A tryptophan is the most distinctive feature of this site. Its broad, flat side chain offers a binder a large nonpolar surface, plus one polar N-H group that can hydrogen-bond. It sits on a helix of the target, a winged helix-turn-helix domain-containing protein from Bacteria. Many domains of this family bind DNA.

The binder is an 85-residue helical minibinder. Everything said here about structure and binding comes from computer prediction, and nothing has been measured.

Target sequence: MIPMVGEAAGKVWHTLKENGEMSPAQLKKKTGSDDKTLWMALGWLAREDKVNFNQIKNTLKISLKARPSA
Starting binder sequence: SEEEEEEEEEEAEAESAAARLARAFKQMLDVAEEIIKILEKNGVPVDELKKKYYYLKKNGKPSPSSLQALAIVLGFLVDLLAKLA

Modelled complex:
């Protein structure tokens, strides 16, 4: 379970870098994660200050931050 | 499953953005609660993270900012879970 979260976080990061902002449903499909793993991966990235949550129209989108805060 | 989800979304397209945000918020709350229970079962102190979790659960409105705050709490919980393993 835990090793899958680190791997899933990497997939989510790369997917966002290549495609731009995406919804959780799009990320789930692209990464092959279930809902629980996806949210844990997003939490991982959020703790690292790598993602933003945005609302665009009726859709929640996740995007990479312009630069990591470190 | 994507076809099924798309059909439901199209039929419920009038469903508000608030309802979609609330679903995401609830899903994150559920995952965070599950991890808190695992950590407590294993004797890992989570008092500070639990307080932040309950504050967001009680006072957080489903919004991009509250989702971000909850995601950060979830990330710290995941980190603790990884150290447990």
């Amino acid at each position: 379970m835990i090793p899958m979260v680190g791997e899933a976080a990497g997939k989510v990061w790369h997917t966002l870098k290549e495609n731009g902002e995406m919804s959780p449903a799009q990320l789930k499909k692209k990464t092959g994660s279930d809902d629980k793993t996806l949210w844990m991966a997003l939490g991982w990235l959020a703790r690292e200050d790598k993602v933003n949550f945005n609302q665009i129209k009726n859709t929640l989108k996740i995007s990479l931050k312009a630069r990591p805060s470190a | 499953s994507e076809e099924e989800e798309e059909e439901e979304e199209e039929e419920a397209e009038a469903e508000s953005a608030a309802a979609r945000l609330a679903r995401a918020f609830k899903q994150m709350l559920d995952v965070a609660e599950e991890i808190i229970k695992i950590l407590e079962k294993n004797g890992v102190p989570v008092d500070e993270l639990k307080k932040k979790y309950y504050y967001l659960k009680k006072n957080g409105k489903p919004s991009p900012s509250s989702l971000q705050a909850l995601a950060i709490v979830l990330g710290f919980l995941v980190d603790l879970l990884a150290k447990l393993a």

The tryptophan is the target's Trp39. Around it lie the target's Lys36, Met40, Ala46 and Arg47 on helices, Phe53 and Leu60 on strands, and Asn58 in a loop. The binder meets this surface with its helices 2 and 4. Each design below changes the template, meaning the best binder so far, and a design that is predicted to improve on it becomes the next template.

What happens when four substitutions arrive together: E2N, A17L, Q27E and F76Y? In the template, the binder's Glu2 has no steady contact with the target. Ala17, on helix 2, rests against the target's Asn58. Gln27, also on helix 2, hydrogen-bonds to Trp39 and lies against it, while Phe76, on helix 4, covers Arg47.

Prediction: the design is predicted to bind about as well as the template, which stays in place. Leu17 extends its contacts to the target's Gln55 and Thr59, and Tyr76 still covers Arg47. Glu27 keeps its hydrogen bond to Trp39 but now sits near Asp35, a like charge. That repulsion may offset any gain from the larger Leu17, though the combined result cannot separate them.

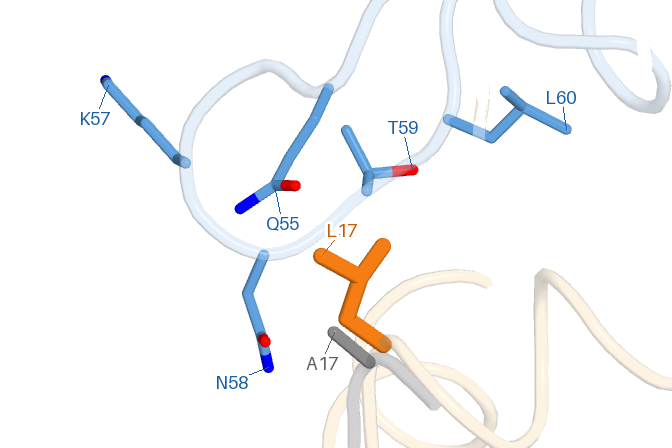
A17L on the binder, near the target's Gln55, Lys57, Asn58, Thr59 and Leu60; the old side chain is gray, the new one orange and the target's residues blue. Dashes in these pictures mark polar contacts in a single prediction; the text goes by what most predictions agree on, which may be fewer bonds.

Can an acid replace an aromatic ring beside an arginine? F76D changes the helix 4 residue whose ring lies against the target's Arg47.

Prediction: in silico, the design ranks level with the template, so Phe76 remains. Asp76 forms a salt bridge with Arg47 in place of the ring's packing. A plausible reading is that one favorable contact is traded for another, since arginine can partner with both aromatic rings and acids.

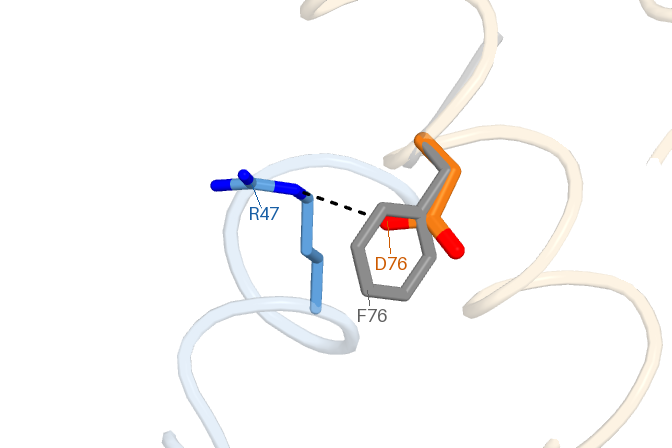
F76D on the binder, facing the target's Arg47.

How much does the existing salt bridge to that arginine matter? D79A removes the acid of Asp79, a helix 4 residue that both touches the target's Arg47 and pairs with its charge.

Prediction: little changes, and the design is expected to bind about as well as the template, which is kept. Ala79 still touches Arg47, but the salt bridge is gone. Salt bridges at a protein surface often pay back much of their value in lost contact with water, which may be why this loss goes unnoticed.

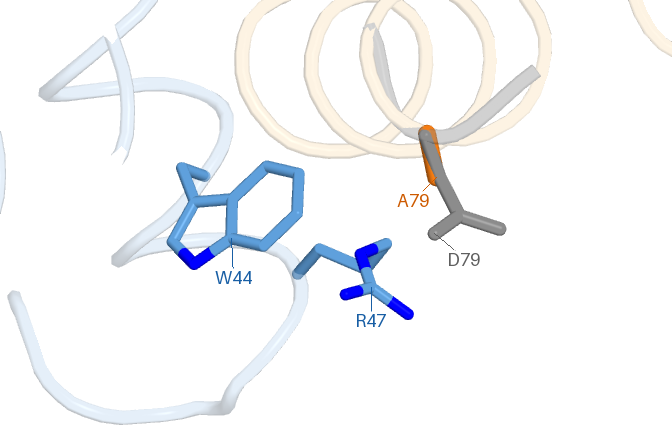
D79A on the binder, near the target's Trp44 and Arg47.

What does A17L do on its own? Ala17 is a small residue on helix 2, and its only contact is with the target's Asn58.

Prediction: the substitution is computed to be neutral, and the template stands. Leu17 reaches Gln55 and Thr59 as well as Asn58. Those neighbors are largely polar, so the added nonpolar surface probably finds little there to reward it.

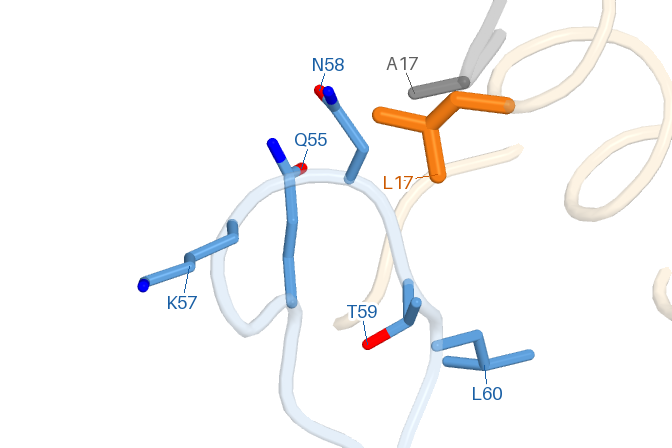
A17L alone on the binder, with the target's Gln55, Lys57, Asn58, Thr59 and Leu60.

Can a shorter amide do the work of a longer one? Q68N trims a helix 4 side chain that hydrogen-bonds to the backbone of the target's Val51 and Phe53 and also lies against Phe53.

Prediction: the design neither outperforms nor underperforms the template in silico, so Gln68 is retained. Asn68 keeps the hydrogen bond to the backbone of Phe53 and its contact with that ring. It gives up the one to Val51 and gains one to the side chain of Asn52. The amide group is preserved, which likely explains why the shorter residue copes.

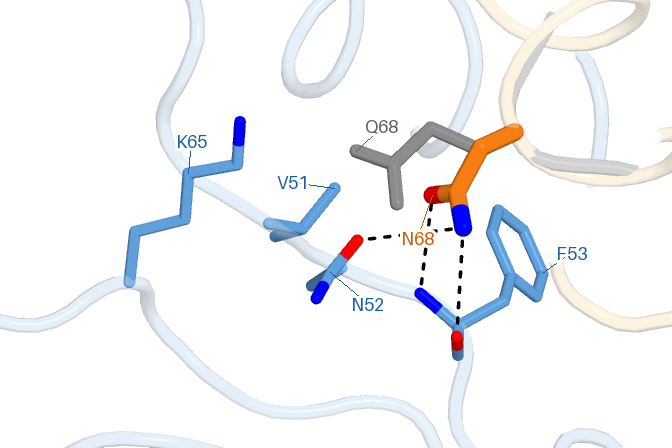
Q68N on the binder, with the target's Val51, Asn52, Phe53 and Lys65.

Would a positive charge suit the position beside Trp39? Q27K replaces the helix 2 glutamine that hydrogen-bonds to the target's tryptophan and packs against it.

Prediction: the design is predicted to bind about equally well, and the template does not change. Lys27 still lies along Trp39 and forms a salt bridge with Asp35, but the hydrogen bond to Trp39 disappears. Elsewhere, the binder's Met28 loses its contact with Phe53. The new charge pairing may simply compensate for what is lost.

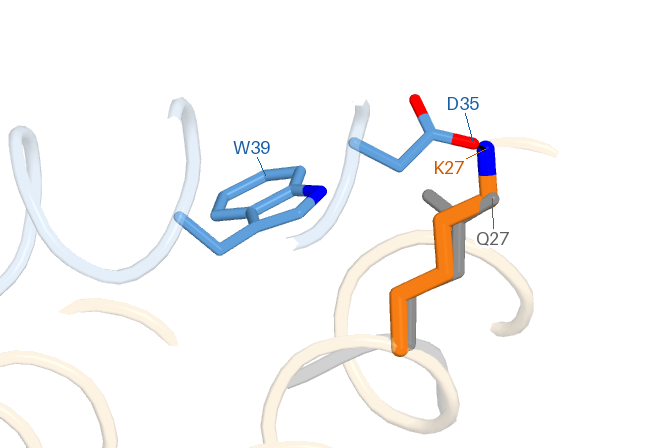
Q27K on the binder, beside the target's Asp35 and Trp39.

Can the interface absorb larger changes at several points? This design combines R20Y, V31F, Q68D and L81I. On helix 2, Arg20 only grazes the target's Asn58, and Val31 nestles against Lys36 and Met40. On helix 4, Gln68 makes its backbone hydrogen bonds to Val51 and Phe53, and Leu81 touches Ile2.

Prediction: the design is predicted to bind far worse, and the template is kept. The binder shifts on the target. Tyr20 now reaches Pro24, Phe31 still covers Lys36 and Met40, and Ile81 touches Met1. Asp68 retains contact with Phe53 but loses both hydrogen bonds. That loss may contribute, but four changes at once leave the cause unassigned.

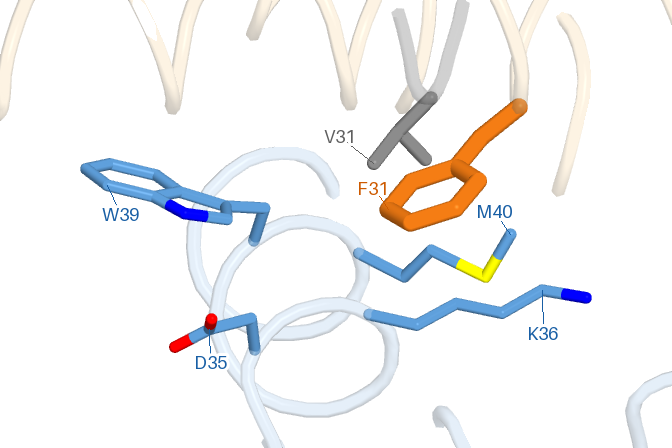
V31F on the binder, near the target's Asp35, Lys36, Trp39 and Met40.

Is there room for an aromatic side chain at position 72? I72Y enlarges a helix 4 isoleucine that rests on the target's Ala46.

Prediction: the design comes out on a par with the template, which is carried on unchanged. Tyr72 turns from Ala46 to Arg47. The ring can pack against arginine, so one modest contact probably replaces another.

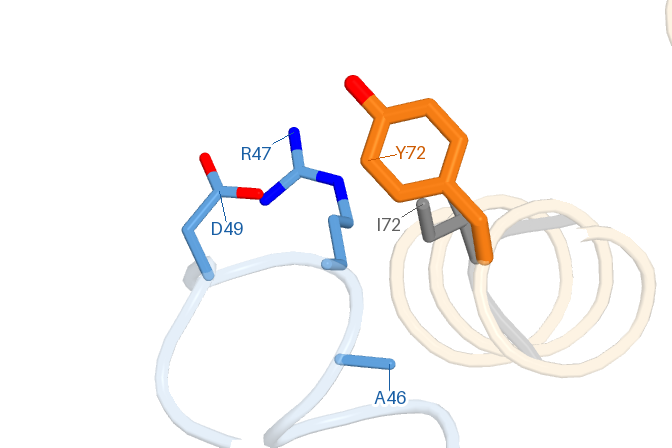
I72Y on the binder, with the target's Ala46, Arg47 and Asp49.

What if several nonpolar positions are adjusted together? The substitutions are E13I, I72V, F76L and A82G. The binder's Glu13 sits in a loop without steady target contact, Ile72 lies on Ala46, Phe76 covers Arg47, and Ala82, on helix 4, only brushes Ile2.

Prediction: in silico, there is nothing to choose between this design and the template, so the template stays. Val72 still rests on Ala46, Leu76 still covers Arg47, Gly82 has the same marginal contact, and Ile13 touches nothing steadily. The contact pattern is essentially preserved, consistent with the even result.

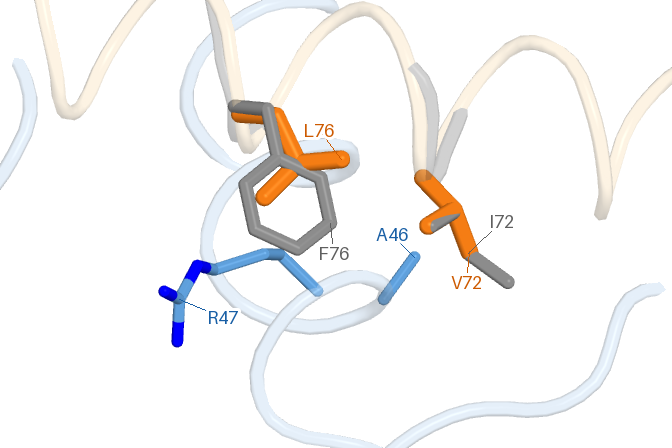
I72V and F76L on the binder, with the target's Ala46 and Arg47.

Do several polar substitutions work as a group? This design carries E2N, Q27R, Q68N and F76D. Glu2 is away from the interface, Gln27 hydrogen-bonds to and packs on Trp39, Gln68 bonds to the backbone of Val51 and Phe53, and Phe76 lies on Arg47.

Prediction: the combination is expected to match the template, which remains the reference. Arg27 pairs with Asp35 while staying against Trp39, and Asp76 pairs with Arg47. Asn68 keeps only the hydrogen bond to the backbone of Phe53, and Val31 loses touch with Met40. New charge pairs may balance the lost contacts, though the parts cannot be scored separately.

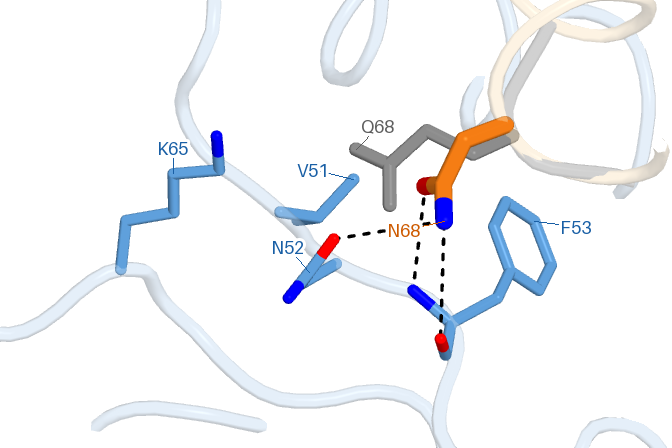
Q68N on the binder, with the target's Val51, Asn52, Phe53 and Lys65.

Does trimming a single methylene matter at position 72? I72V, now alone, shortens the side chain that sits on the target's Ala46.

Prediction: the design performs like the template, and Ile72 stays. Val72 keeps the contact with Ala46. Both side chains are branched and nonpolar, so a small loss of bulk probably costs little against so small a partner.

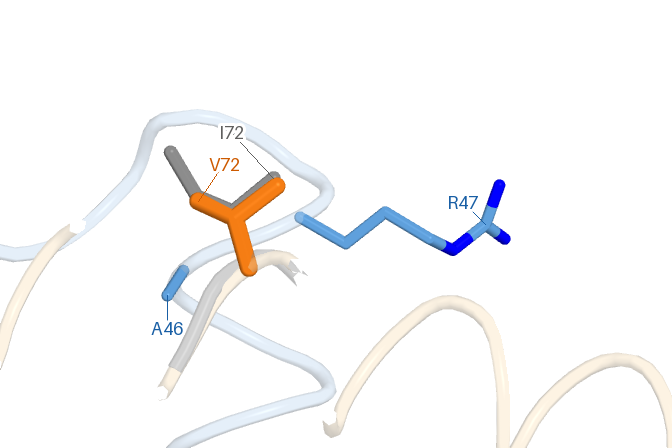
I72V alone on the binder, near the target's Ala46 and Arg47.

What happens when a small residue facing the tryptophan becomes a large aromatic one? A24Y changes a helix 2 alanine whose one contact is with the target's Trp39.

Prediction: this design is predicted to bind better than the template and replaces it. Tyr24 touches Pro24 and Leu60 as well as Trp39. The binder's Pro64 also gains contact with Leu60, while Met28 loses Phe53. The likely reason is that a broad aromatic ring covers far more of this nonpolar patch than a methyl group can.

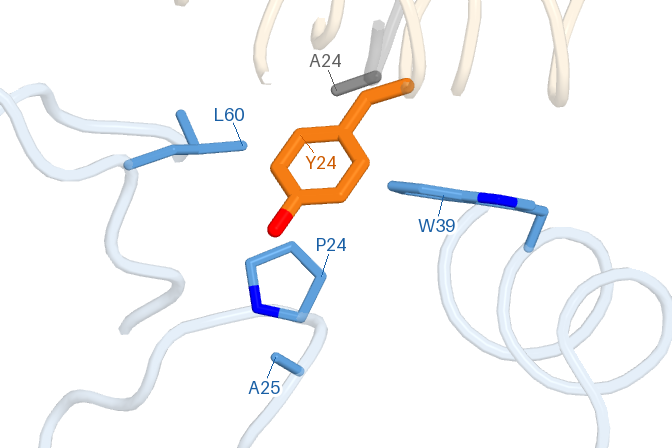
A24Y on the binder, among the target's Pro24, Ala25, Trp39 and Leu60.

With Tyr24 in place, does A17L behave differently? Ala17 still touches only the target's Asn58 in the new template.

Prediction: once more the design is modelled as equal to its template, which is retained. Leu17 again spreads over Gln55, Asn58 and Thr59. As before, the mostly polar surroundings probably give a larger nonpolar side chain little advantage.

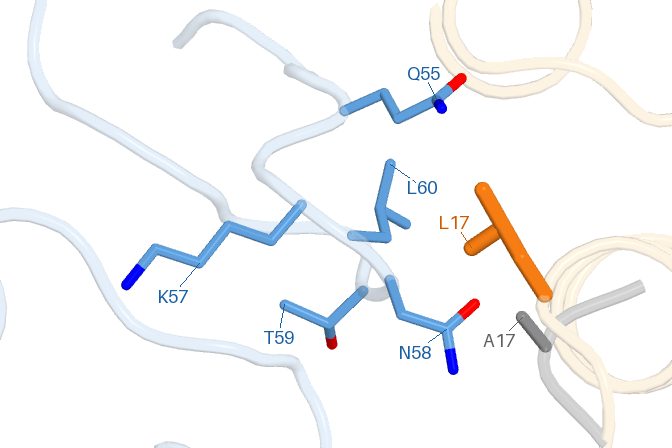
A17L on the Tyr24 template, with the target's Gln55, Lys57, Asn58, Thr59 and Leu60.

Can position 72 carry a positive charge? I72R swaps the nonpolar residue on the target's Ala46 for a long, charged one.

Prediction: the design shows no clear gain or loss in silico, and the template is unchanged. Arg72 leaves Ala46 and forms a salt bridge with Asp49. A charge pair in place of a small nonpolar contact looks like an even exchange.

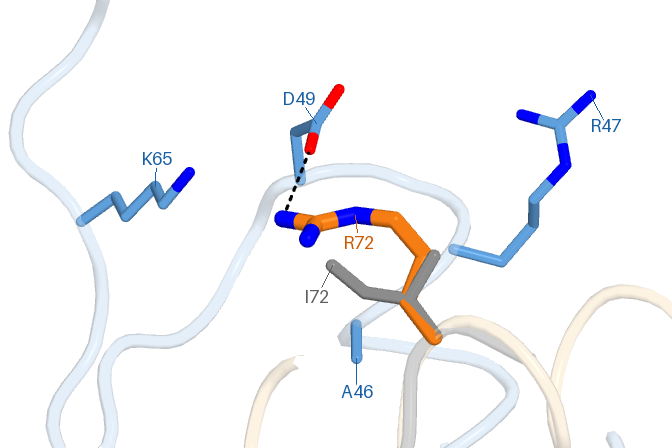
I72R on the binder, with the target's Ala46, Arg47, Asp49 and Lys65.

Does the length of the acid at position 79 matter? D79E adds one methylene to the residue that touches and pairs with the target's Arg47.

Prediction: binding is predicted to be about the same, so Asp79 stays. Glu79 keeps both the contact and the salt bridge. With the same charge and the same partner, a similar outcome is unsurprising.

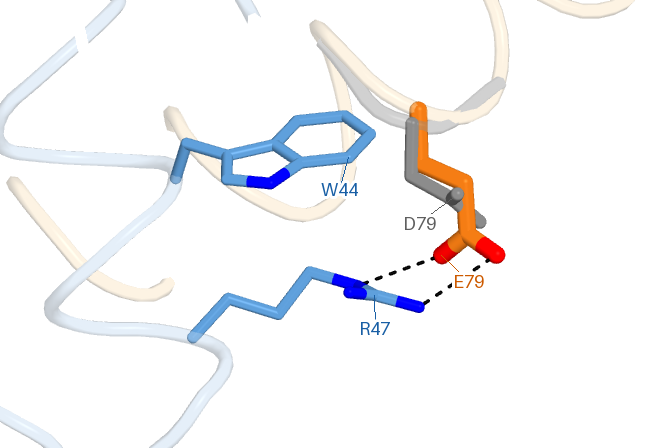
D79E on the binder, near the target's Trp44 and Arg47.

What do P64V, D79N, K83R and A85Q do together? The binder's Pro64, on helix 4, touches the target's Phe53, Asn54, Gln55 and Leu60. Asp79 touches and pairs with Arg47. Lys83 and Ala85, near the end of the chain, have no steady target contact.

Prediction: the design outperforms the template in silico and takes its place. The contacts alone do not explain why. Val64 keeps Phe53, Asn54 and Gln55 but loses Leu60, as do Leu21 and Leu67. Asn79 still touches Arg47 without the salt bridge, Arg83 sits near that same positive charge, and Gln85 remains free of the target. No single substitution can be credited.

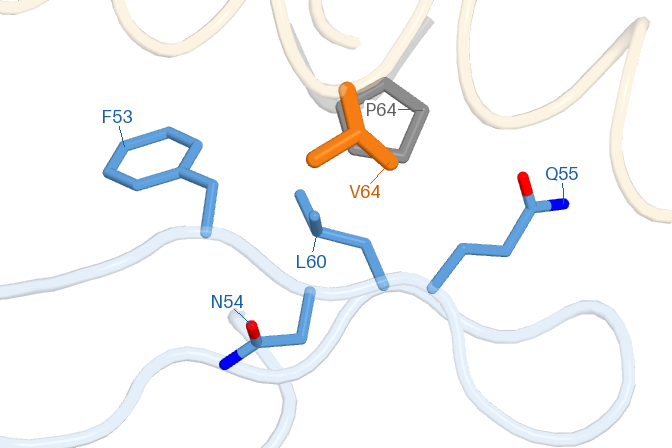
P64V on the binder, with the target's Phe53, Asn54, Gln55 and Leu60.

Can the center of the interface be rebuilt in one step? This design combines M28Q, L67W, Q68V and A71H. Met28, on helix 2, packs on the target's Trp39. On helix 4, Leu67 and Ala71 rest on Phe53, while Gln68 touches that ring and hydrogen-bonds to its backbone.

Prediction: the design is predicted to bind worse, and the template survives. The binder settles in a different pose: Trp67 meets Asp35 and Lys36, Val68 meets Trp39, His71 meets Lys36 and Met40, and Gln28 has no steady contact. All the contacts these four positions made with Phe53 are gone, a likely part of the problem, although the substitutions cannot be judged one by one.

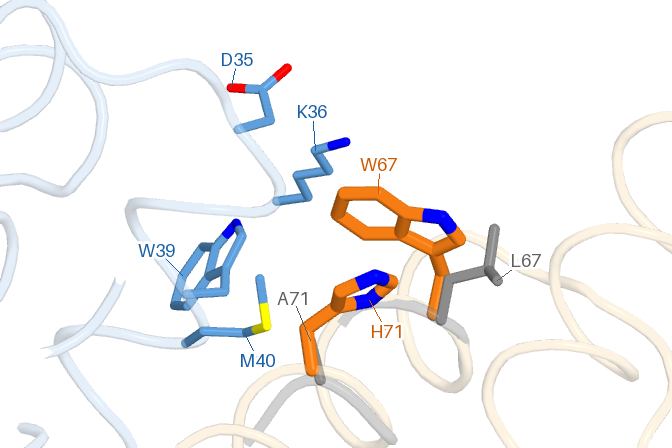
A71H and L67W on the binder, with the old binder laid onto the new pose, near the target's Asp35, Lys36, Trp39 and Met40.

The best design overall is therefore the one combining A24Y with P64V, D79N, K83R and A85Q, and it is predicted to bind better than the starting binder.

Final binder sequence: SEEEEEEEEEEAEAESAAARLARYFKQMLDVAEEIIKILEKNGVPVDELKKKYYYLKKNGKPSVSSLQALAIVLGFLVNLLARLQ

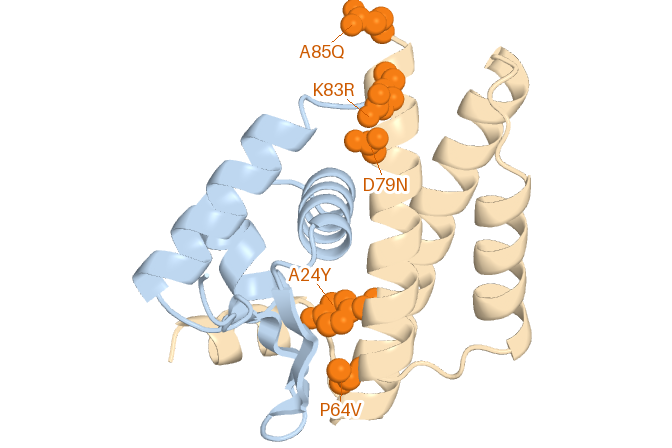
The whole final complex, with the target in pale blue, the binder in pale orange and the side chains that differ from the start shown as orange spheres.

What does this target want from a binder? Above all, the predictions favor a large aromatic side chain at position 24, where tyrosine covers Trp39, Pro24 and Leu60. This is the one improvement traced to a single substitution. Beside it, position 27 accepts glutamine or lysine, and glutamic acid or arginine in mixed designs; all of them stay against Trp39.

At Phe53, the predictions favor small or medium nonpolar residues at 67 and 71 and an amide at 68, where glutamine and asparagine both hydrogen-bond to the target's backbone. Aspartate and valine at 68 appear only in losing combinations, so the warning against them is tentative. Valine at 64 belongs to a winning combination, but its own share is unknown. Val31 against Lys36 and Met40, and Glu34 paired with Lys36, complete the helix 2 contacts, but neither is tested alone.

Around Ala46 and Arg47, the choice is freer. Position 72 tolerates nonpolar, aromatic and positively charged side chains, position 76 takes rings, leucine or an acid, and position 79 does not depend on its salt bridge. Extra bulk at position 17 brings no predicted benefit. What to avoid is changing several central contacts at once: both designs that do so move the binder on the target and are predicted to bind worse, one of them far worse.